The starting design is a nanobody that rests its CDR2 and CDR3 loops against a thioredoxin from Bacteroidota, on a surface made mostly of loops.

Target sequence: MKKTLIIALLLATVSFTYSQDIPVYEFEGFEQFLNQEGDSLYLVNFWATWCVPCVKEMPALNKLAINYSNTRLSILLVSLDMPRQIDSRVKPFIEKYNLQSKVILLDDPDFNSWIDKVHEDWGGAIPATLIYSKRNRAFYEQSFDYEELENIVQIKLNEL

Starting nanobody: QVQLQESGGGLVQAGGSLRLSCAASGRTFSDYAFGWFRQAPGKEREFVAAINARGTATYDADSVKGRFAISRDNAKNTVYLQMNSLKPEDTAVYYCAAAYGLFPSVFEEFYDYWGQGTQVTVSS

Backbone model:
Amino acid sequence: MKKTLIIALLLATVSFTYSQDIPVYEFEGFEQFLNQEGDSLYLVNFWATWCVPCVKEMPALNKLAINYSNTRLSILLVSLDMPRQIDSRVKPFIEKYNLQSKVILLDDPDFNSWIDKVHEDWGGAIPATLIYSKRNRAFYEQSFDYEELENIVQIKLNEL
Amino acid sequence: QVQLQESGGGLVQAGGSLRLSCAASGRTFSDYAFGWFRQAPGKEREFVAAINARGTATYDADSVKGRFAISRDNAKNTVYLQMNSLKPEDTAVYYCAAAYGLFPSVFEEFYDYWGQGTQVTVSS
Repeated sequence: MKKTLIIALLLATVSFTYSQDIPVYEFEGFEQFLNQEGDSLYLVNFWATWCVPCVKEMPALNKLAINYSNTRLSILLVSLDMPRQIDSRVKPFIEKYNLQSKVILLDDPDFNSWIDKVHEDWGGAIPATLIYSKRNRAFYEQSFDYEELENIVQIKLNEL
Repeated sequence: QVQLQESGGGLVQAGGSLRLSCAASGRTFSDYAFGWFRQAPGKEREFVAAINARGTATYDADSVKGRFAISRDNAKNTVYLQMNSLKPEDTAVYYCAAAYGLFPSVFEEFYDYWGQGTQVTVSS
């Protein structure tokens, strides 16, 4: 008589926090956004809720997202706020400004290992904006009004 | 662990100047962003100025812009707050705060390490 051993599979309920919210990356996981291979124009903006010039620039970025929604422009808003400030600062800010672009958080305090991989001369001042495609890459350590931002984006979209 | 000690507070007449110092000890000073906060009697603590870990960006509250300047000296492991054109409403206890990483914040809950504070009193 063969004894059938029933192995009870112990399903460990690992509580994964599936963020319907803001994804949080260390730099290794974030690096994918600096080197996207699509045929789009990628705009990566570095900001924080505490950064006054970043906040003042956000309406221009939001208007750009709305006006260029049917183009090959892809906008990513990278918050440099701390993860513990997501619920208290970042989410309320997104709601208040009705941000139309994807928001992620970059949380990697070991900045000497990665800051130069974003841009070789970046000292970490924000706002800062990376705009790239397969053909071109430019980094802007400044804030923009809408007209400045639109002019740059229109030129770069025409170069795709 | 980082320990912070403020100094340089005192009594000064309106229109005068003071320089506050925040001496940091413990972990590598150059890996930290710093902020200055202040608390007047009966008021909540408020942001004054912040500096990133590389010293390449500073941020000032509107109430002190053009009058106060934050700086850092990595060789001395010290953060400074230069206060010029002082007003009676600048009277407060001033606190130095630190957080590990490049970027500072205007929000006090961002900072993990705090000094004991130094009193600044501006007479009219």

Numbering runs sequentially along each chain, not by an antibody scheme. The nanobody's Leu102 and Phe103 lie against a largely hydrophobic patch, several other side chains gather around target Trp50, and two acidic residues pair with target Arg84 and Arg89.

All structures and binding effects here come from computation, not experiment. Each design makes substitutions in the incumbent, the best nanobody so far, and is compared with it.

## Design 1: Positions 103 and 107

Binder Phe103 contacts target Leu80, Trp114, Trp122 and Gly124, while binder Phe107 meets target Trp50 and Arg89. How is predicted binding affected by changing phenylalanine 103 to aspartate and phenylalanine 107 to tyrosine?

Result: Very negatively. No reliable bound structure emerges. Burying a charge in a hydrophobic patch is the likelier problem, though the substitutions are not separated here.

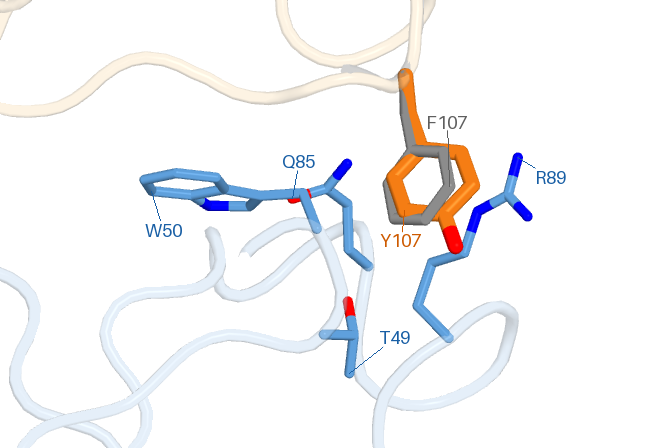
Phenylalanine 107 (gray) to tyrosine (orange), overlaid on the incumbent's pose, with target Trp50, Gln85 and Arg89 in blue. Each close-up shows one of several predicted models, with close polar atoms joined by dashes; the text follows the consensus of the predictions, so the two can differ.

## Design 2: Positions 57 and 106

Binder Ala57 touches target Ala125, and binder Val106 leans on target Trp50. What affinity change is expected from alanine 57 to serine plus valine 106 to proline?

Result: A large decrease. Both contacts persist and binder Phe103 now reaches target Trp50, but binder Arg54 loses its hydrogen bond to target Asn112. These shifts hardly explain so steep a drop.

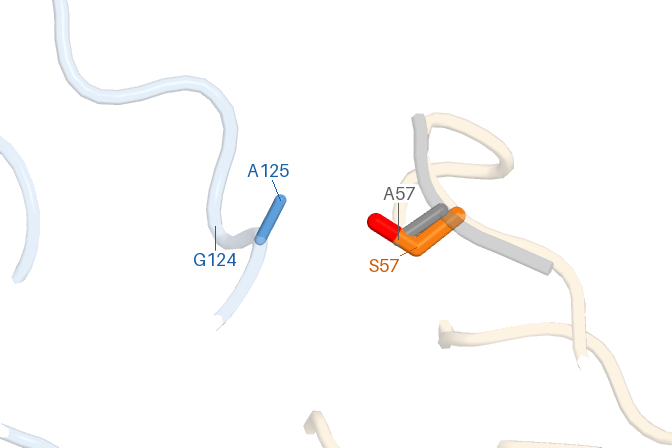
Alanine 57 to serine, beside target Gly124 and Ala125.

## Design 3: Positions 59, 103, 107 and 112

Binder Tyr59 and Phe107 both touch target Trp50, binder Phe103 occupies the hydrophobic patch, and binder Asp112 forms a salt bridge with target Arg84. Is recognition predicted to improve with tyrosine 59 to leucine, phenylalanine 103 to methionine, phenylalanine 107 to serine and aspartate 112 to tryptophan?

Result: No, it worsens greatly. The nanobody's placement becomes uncertain, plausibly because three contacting rings and a charge pair disappear together.

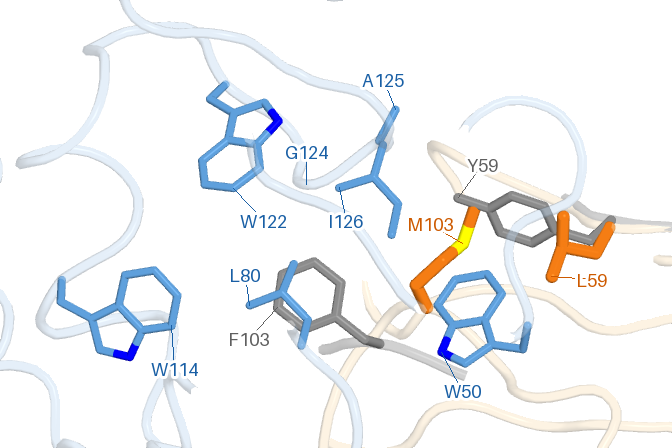
Phenylalanine 103 to methionine and tyrosine 59 to leucine, overlaid on the incumbent's pose near target Trp50, Leu80 and Trp122.

## Design 4: Position 111

Binder Tyr111 makes no lasting contact with the target. Which direction does predicted binding move with tyrosine 111 to glutamine?

Result: Sharply downward. No dependable complex forms in the model. Target contacts cannot explain this; perhaps the ring supports CDR3 from within.

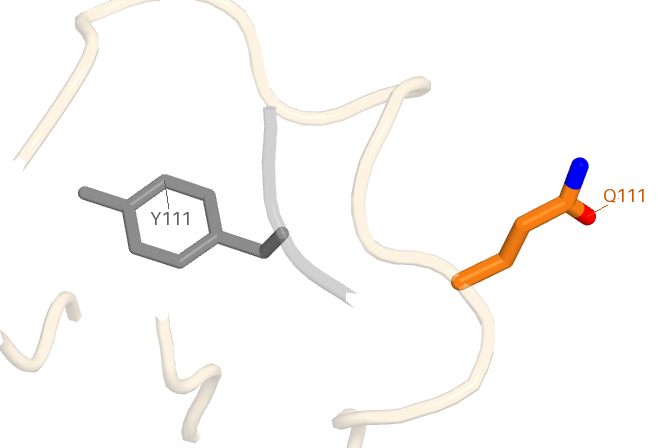
Tyrosine 111 to glutamine, overlaid on the incumbent's pose, with no target residue close enough to draw.

## Design 5: Positions 102 and 103

Binder Leu102 nestles against target Phe111, Ile115 and Gly124, next to binder Phe103 in the hydrophobic patch. Does the nanobody gain or lose predicted affinity with leucine 102 to tyrosine and phenylalanine 103 to methionine?

Result: It loses a great deal. Its position is no longer well defined. Tyrosine may be too bulky, or flexible methionine may replace a flat ring poorly.

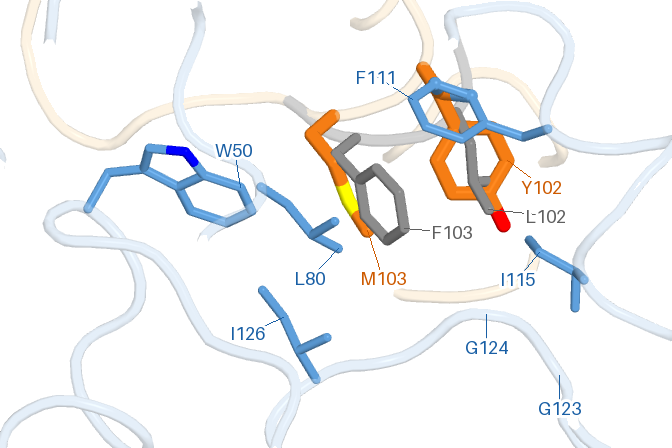
Leucine 102 to tyrosine and phenylalanine 103 to methionine, near target Leu80, Phe111 and Ile115.

## Design 6: Positions 54 and 109

Binder Arg54 touches target Phe111 and hydrogen-bonds to the target's Asn112 and Trp122 backbone. Binder Glu109 makes a backbone hydrogen bond to target Arg84 and a salt bridge with target Arg89. How is modelled binding affected by arginine 54 to serine and glutamate 109 to glutamine?

Result: Negatively, by a wide margin. No trustworthy arrangement is found. Serine probably lacks arginine's reach, and neutral glutamine cannot form a salt bridge.

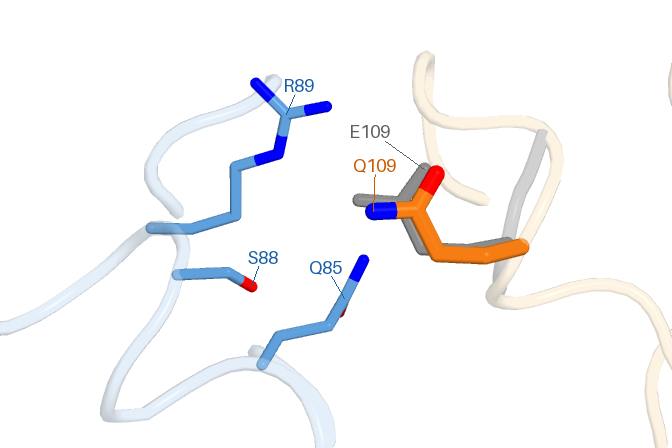
Glutamate 109 to glutamine, overlaid on the incumbent's pose near target Gln85, Ser88 and Arg89.

## Design 7: Position 101

Binder Gly101 only grazes target Pro109 and Phe111. What is the expected affinity change for glycine 101 to tryptophan?

Result: A large decrease. The tryptophan hydrogen-bonds to the backbone of target Leu80 and contacts target Met82, Asp107, Asp108 and Pro109, but binder Glu109 loses its backbone hydrogen bond to target Arg84. Making room for the ring may distort CDR3 at a cost the new contacts cannot repay.

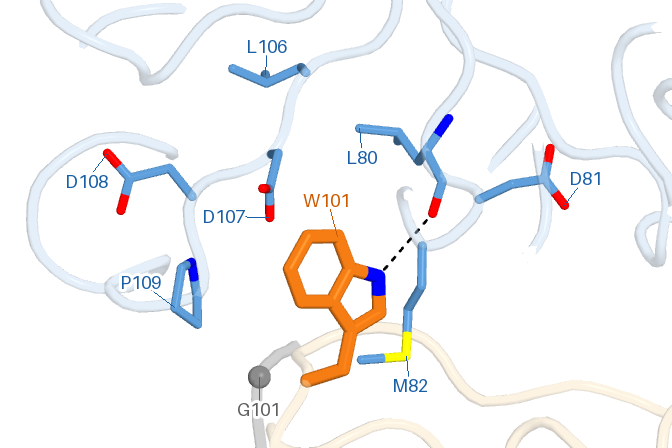
Glycine 101 to tryptophan, among target Leu80, Met82, Asp107, Asp108 and Pro109.

## Design 8: Position 107

Binder Phe107 lies against target Trp50 and Arg89. Does phenylalanine 107 to tryptophan improve predicted recognition?

Result: Yes, it improves, and this design becomes the incumbent. The larger ring keeps both partners and may cover them more fully. Elsewhere, binder Asp31 replaces binder Arg54 in hydrogen-bonding to target Asn112.

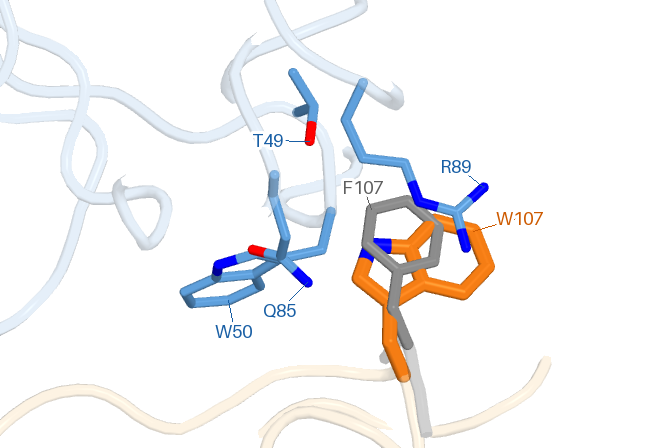
Phenylalanine 107 to tryptophan, beside target Trp50, Gln85 and Arg89.

## Design 9: Positions 57, 99, 106 and 107

Binder Ala57 touches target Ala125, binder Val106 and Trp107 meet target Trp50, and binder Ala99 has no consistent partner. Which way does predicted binding move with alanine 57 to serine, alanine 99 to lysine, valine 106 to proline and tryptophan 107 back to phenylalanine?

Result: Upward, and all four substitutions carry forward. Binder Lys99 reaches target Met82, the other three keep their partners, and binder Phe107 adds target Gln85. Binder Arg54 also shifts, regaining target Phe111 and Asn112 while releasing target Ile115, Asp116 and Trp122.

Only Lys99 distinguishes this sequence from the much poorer design 2, so it earns the credit in that background. Its long hydrocarbon stem may suit the methionine.

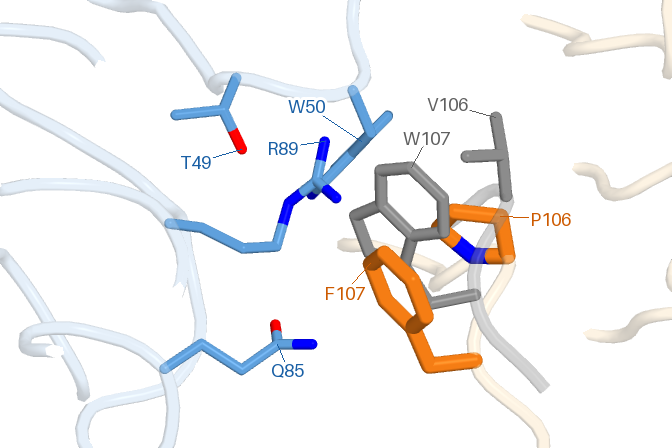
Tryptophan 107 to phenylalanine and valine 106 to proline, near target Trp50, Gln85 and Arg89.

## Design 10: Positions 52, 57, 59 and 103

Binder Asn52 hydrogen-bonds to the backbone of target Gly123. Binder Ser57 touches target Ala125, binder Tyr59 meets target Trp50, and binder Phe103 contacts target Leu80 and Gly124. Is predicted affinity gained or lost with asparagine 52 to threonine, serine 57 to glutamate, tyrosine 59 to tryptophan and phenylalanine 103 to methionine?

Result: Much is lost. The complex is too uncertain for its contacts to be read, and no single substitution can be blamed.

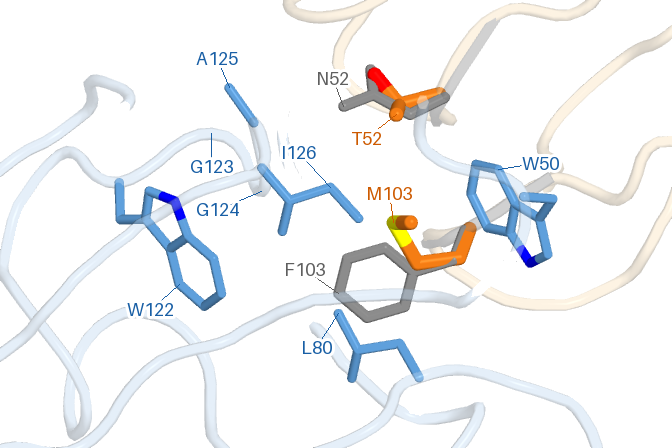
Phenylalanine 103 to methionine and asparagine 52 to threonine, overlaid on the incumbent's pose near target Leu80, Gly123 and Gly124.

## Design 11: Positions 52 and 104

Binder Asn52 holds the backbone of target Gly123, while binder Pro104 just brushes target Trp50. How is computed binding affected by asparagine 52 to histidine and proline 104 to tyrosine?

Result: Very negatively. The nanobody cannot be placed reliably. Histidine may miss the hydrogen bond, and removing proline may loosen the loop beside binder Phe103.

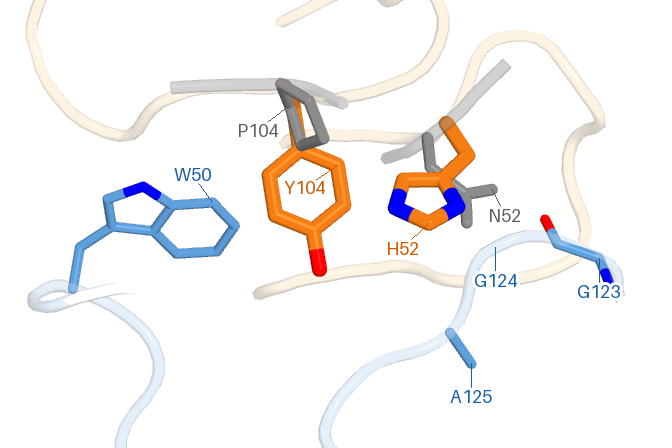
Asparagine 52 to histidine and proline 104 to tyrosine, near target Trp50 and Gly123.

## Design 12: Positions 54, 99, 104 and 107

Binder Arg54 contacts target Phe111, Asn112 and Gly123, and binder Lys99 touches target Met82. Binder Pro104 skims target Trp50, where binder Phe107 also rests. What affinity change is expected from arginine 54 to tyrosine, lysine 99 to phenylalanine, proline 104 to leucine and phenylalanine 107 to glutamate?

Result: A steep decrease. No clear binding mode remains. Losing Lys99 or the ring at 107 could each contribute, but the effects cannot be untangled.

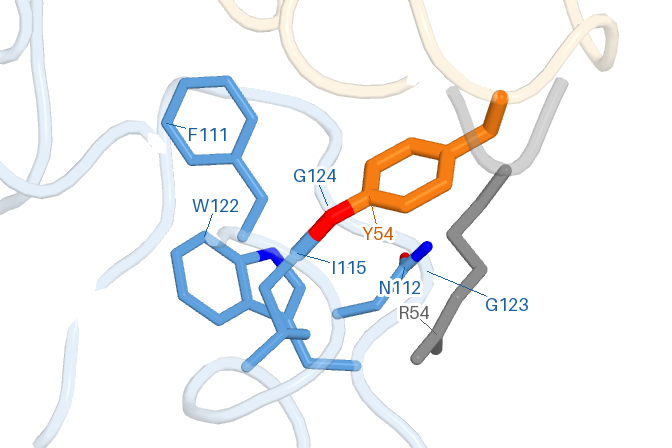
Arginine 54 to tyrosine, near target Phe111, Asn112, Ile115 and Gly123.

## Design 13: Position 107

Binder Phe107 sits against target Trp50, Gln85 and Arg89. Does phenylalanine 107 to tyrosine confer better predicted recognition?

Result: No, it is about the same, and the incumbent stays. Tyrosine keeps target Gln85 and Arg89 and hydrogen-bonds to the latter, but leaves target Trp50. Binder Arg54 regains its bond to the backbone of target Trp122. The gains and the loss may roughly cancel.

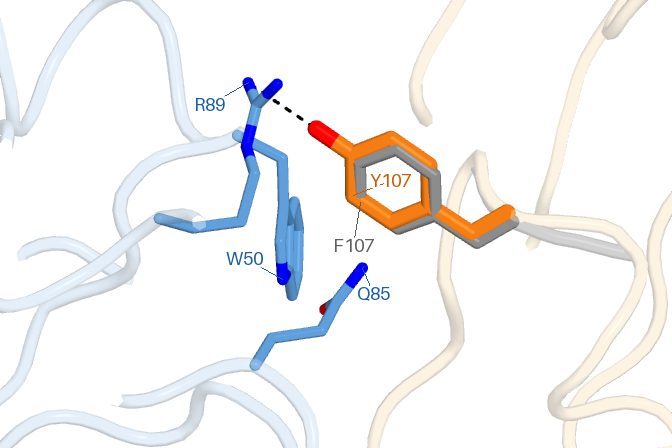
Phenylalanine 107 to tyrosine, with target Trp50, Gln85 and Arg89.

## Design 14: Position 57

Binder Ser57 rests on target Ala125. Which direction does modelled binding move with serine 57 to threonine?

Result: Downward. The contact survives, and binder Arg54 picks up a hydrogen bond to the backbone of target Trp122, so the contacts offer no clear explanation. A branched side chain may fit less comfortably here.

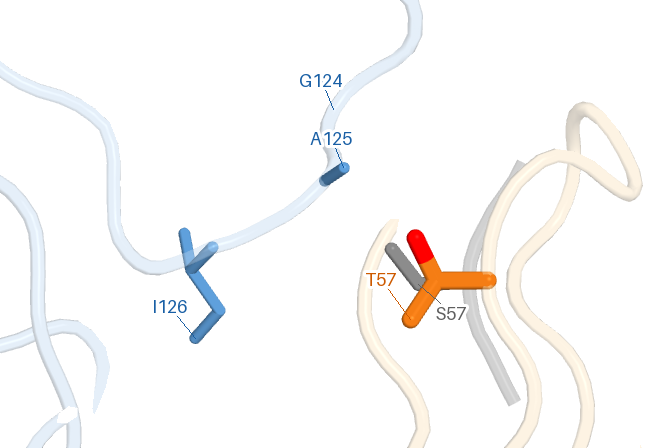
Serine 57 to threonine, beside target Gly124, Ala125 and Ile126.

## Design 15: Positions 54 and 102

Binder Arg54 and Leu102 share target Phe111, and the leucine also touches target Ile115 and Gly124. Does the nanobody gain or lose predicted affinity with arginine 54 to tyrosine and leucine 102 to proline?

Result: It loses heavily. No convincing complex emerges. Proline may both remove hydrophobic contact and bend the loop, although the tyrosine could share the blame.

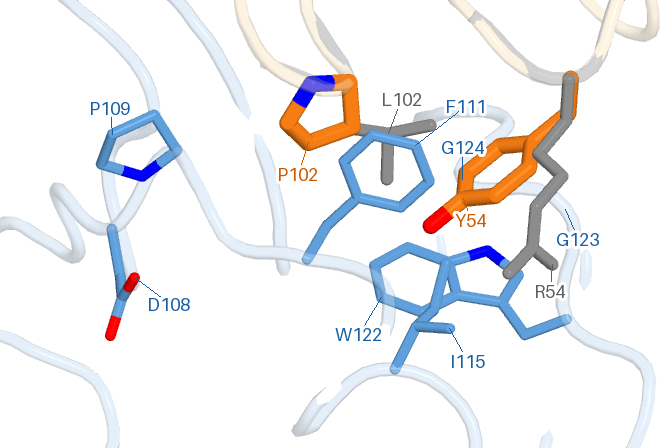
Arginine 54 to tyrosine and leucine 102 to proline, overlaid on the incumbent's pose near target Phe111, Ile115 and Gly124.

## Design 16: Position 52

Binder Asn52 hydrogen-bonds to the backbone of target Gly123. How is predicted binding affected by asparagine 52 to glutamate?

Result: Negatively, and severely so. Glutamate only skirts target Gly123 through Ile126, and binder Leu102 loses target Gly124. Binder Arg54 trades target Asn112 for target Ile115, Asp116 and Trp122. A likely cause is that asparagine can donate a hydrogen bond to a backbone carbonyl, whereas charged glutamate cannot.

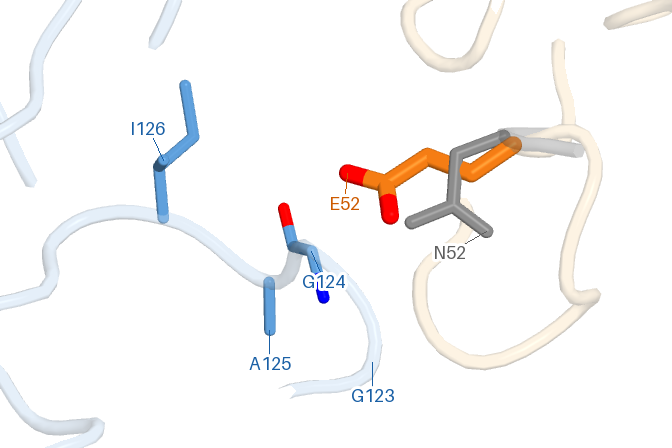
Asparagine 52 to glutamate, alongside target Gly123 through Ile126.

## Design 17: Positions 54 and 108

Binder Arg54 touches target Phe111 and Gly123 and hydrogen-bonds to target Asn112, while binder Glu108 has no regular target partner. What affinity change is expected from arginine 54 to phenylalanine with glutamate 108 to proline?

Result: An increase, making this the incumbent. Binder Phe54 gives up the hydrogen bond but lies against target Phe111, Ile115 and Gly123, and binder Phe103 regains target Trp122. Binder Pro108 makes no sustained target contact. The ring may suit this hydrophobic surface and the proline may stiffen CDR3, but neither is tested alone.

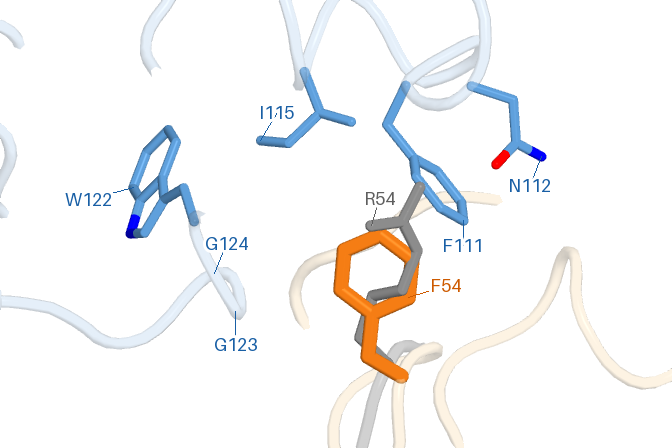
Arginine 54 to phenylalanine, near target Phe111, Ile115 and Gly123.

## Design 18: Positions 103 and 110

Binder Phe103 contacts target Leu80, Trp122 and Gly124, and binder Phe110 covers target Met82, Arg84 and Gln85. Is recognition predicted to improve with phenylalanine 103 to valine and phenylalanine 110 to glutamine?

Result: No, it worsens greatly. Valine touches target Trp50 and Leu80, glutamine keeps only target Met82, and binder Phe107 loses target Gln85. The replacements probably cannot span the surfaces that the rings cover.

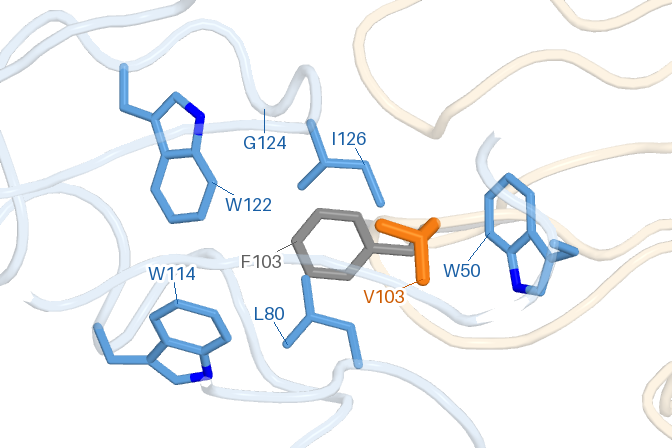
Phenylalanine 103 to valine, among target Trp50, Leu80, Trp122 and Gly124.

## What this target wants

Design 17 is the best overall, with far better predicted binding than the start. It carries arginine 54 to phenylalanine, alanine 57 to serine, alanine 99 to lysine, valine 106 to proline and glutamate 108 to proline.

Final nanobody: QVQLQESGGGLVQAGGSLRLSCAASGRTFSDYAFGWFRQAPGKEREFVAAINAFGTSTYDADSVKGRFAISRDNAKNTVYLQMNSLKPEDTAVYYCAAKYGLFPSPFPEFYDYWGQGTQVTVSS

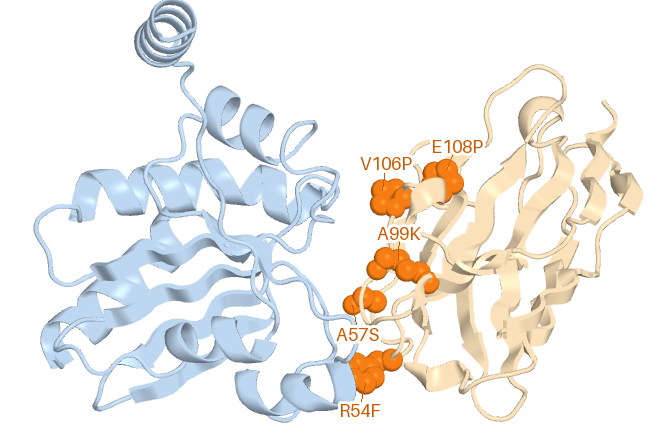
The final complex, with the target pale blue, the binder pale orange and side chains that differ from the start as orange spheres.

The predictions favor a hydrophobic center, with binder Leu102 against target Phe111 and Ile115 and binder Phe103 against target Leu80 and Trp122. Every design that alters either fares far worse, though always alongside other substitutions. Binder Phe54, introduced together with Pro108, extends that center.

Around it, the predictions favor an aromatic ring at binder position 107 by target Trp50 and Arg89, and binder Lys99 and Phe110 on target Met82. Along the target's Gly123 to Ala125 loop, they prefer a compact hydrogen-bond donor, asparagine, at binder position 52 and a small, unbranched residue at 57.

They disfavor glutamate at binder position 52, a bulky replacement for binder Gly101, and the binder's Ser57 and Pro106 pair without Lys99. They also favor keeping binder Tyr111, which appears to matter even without a lasting contact with the target.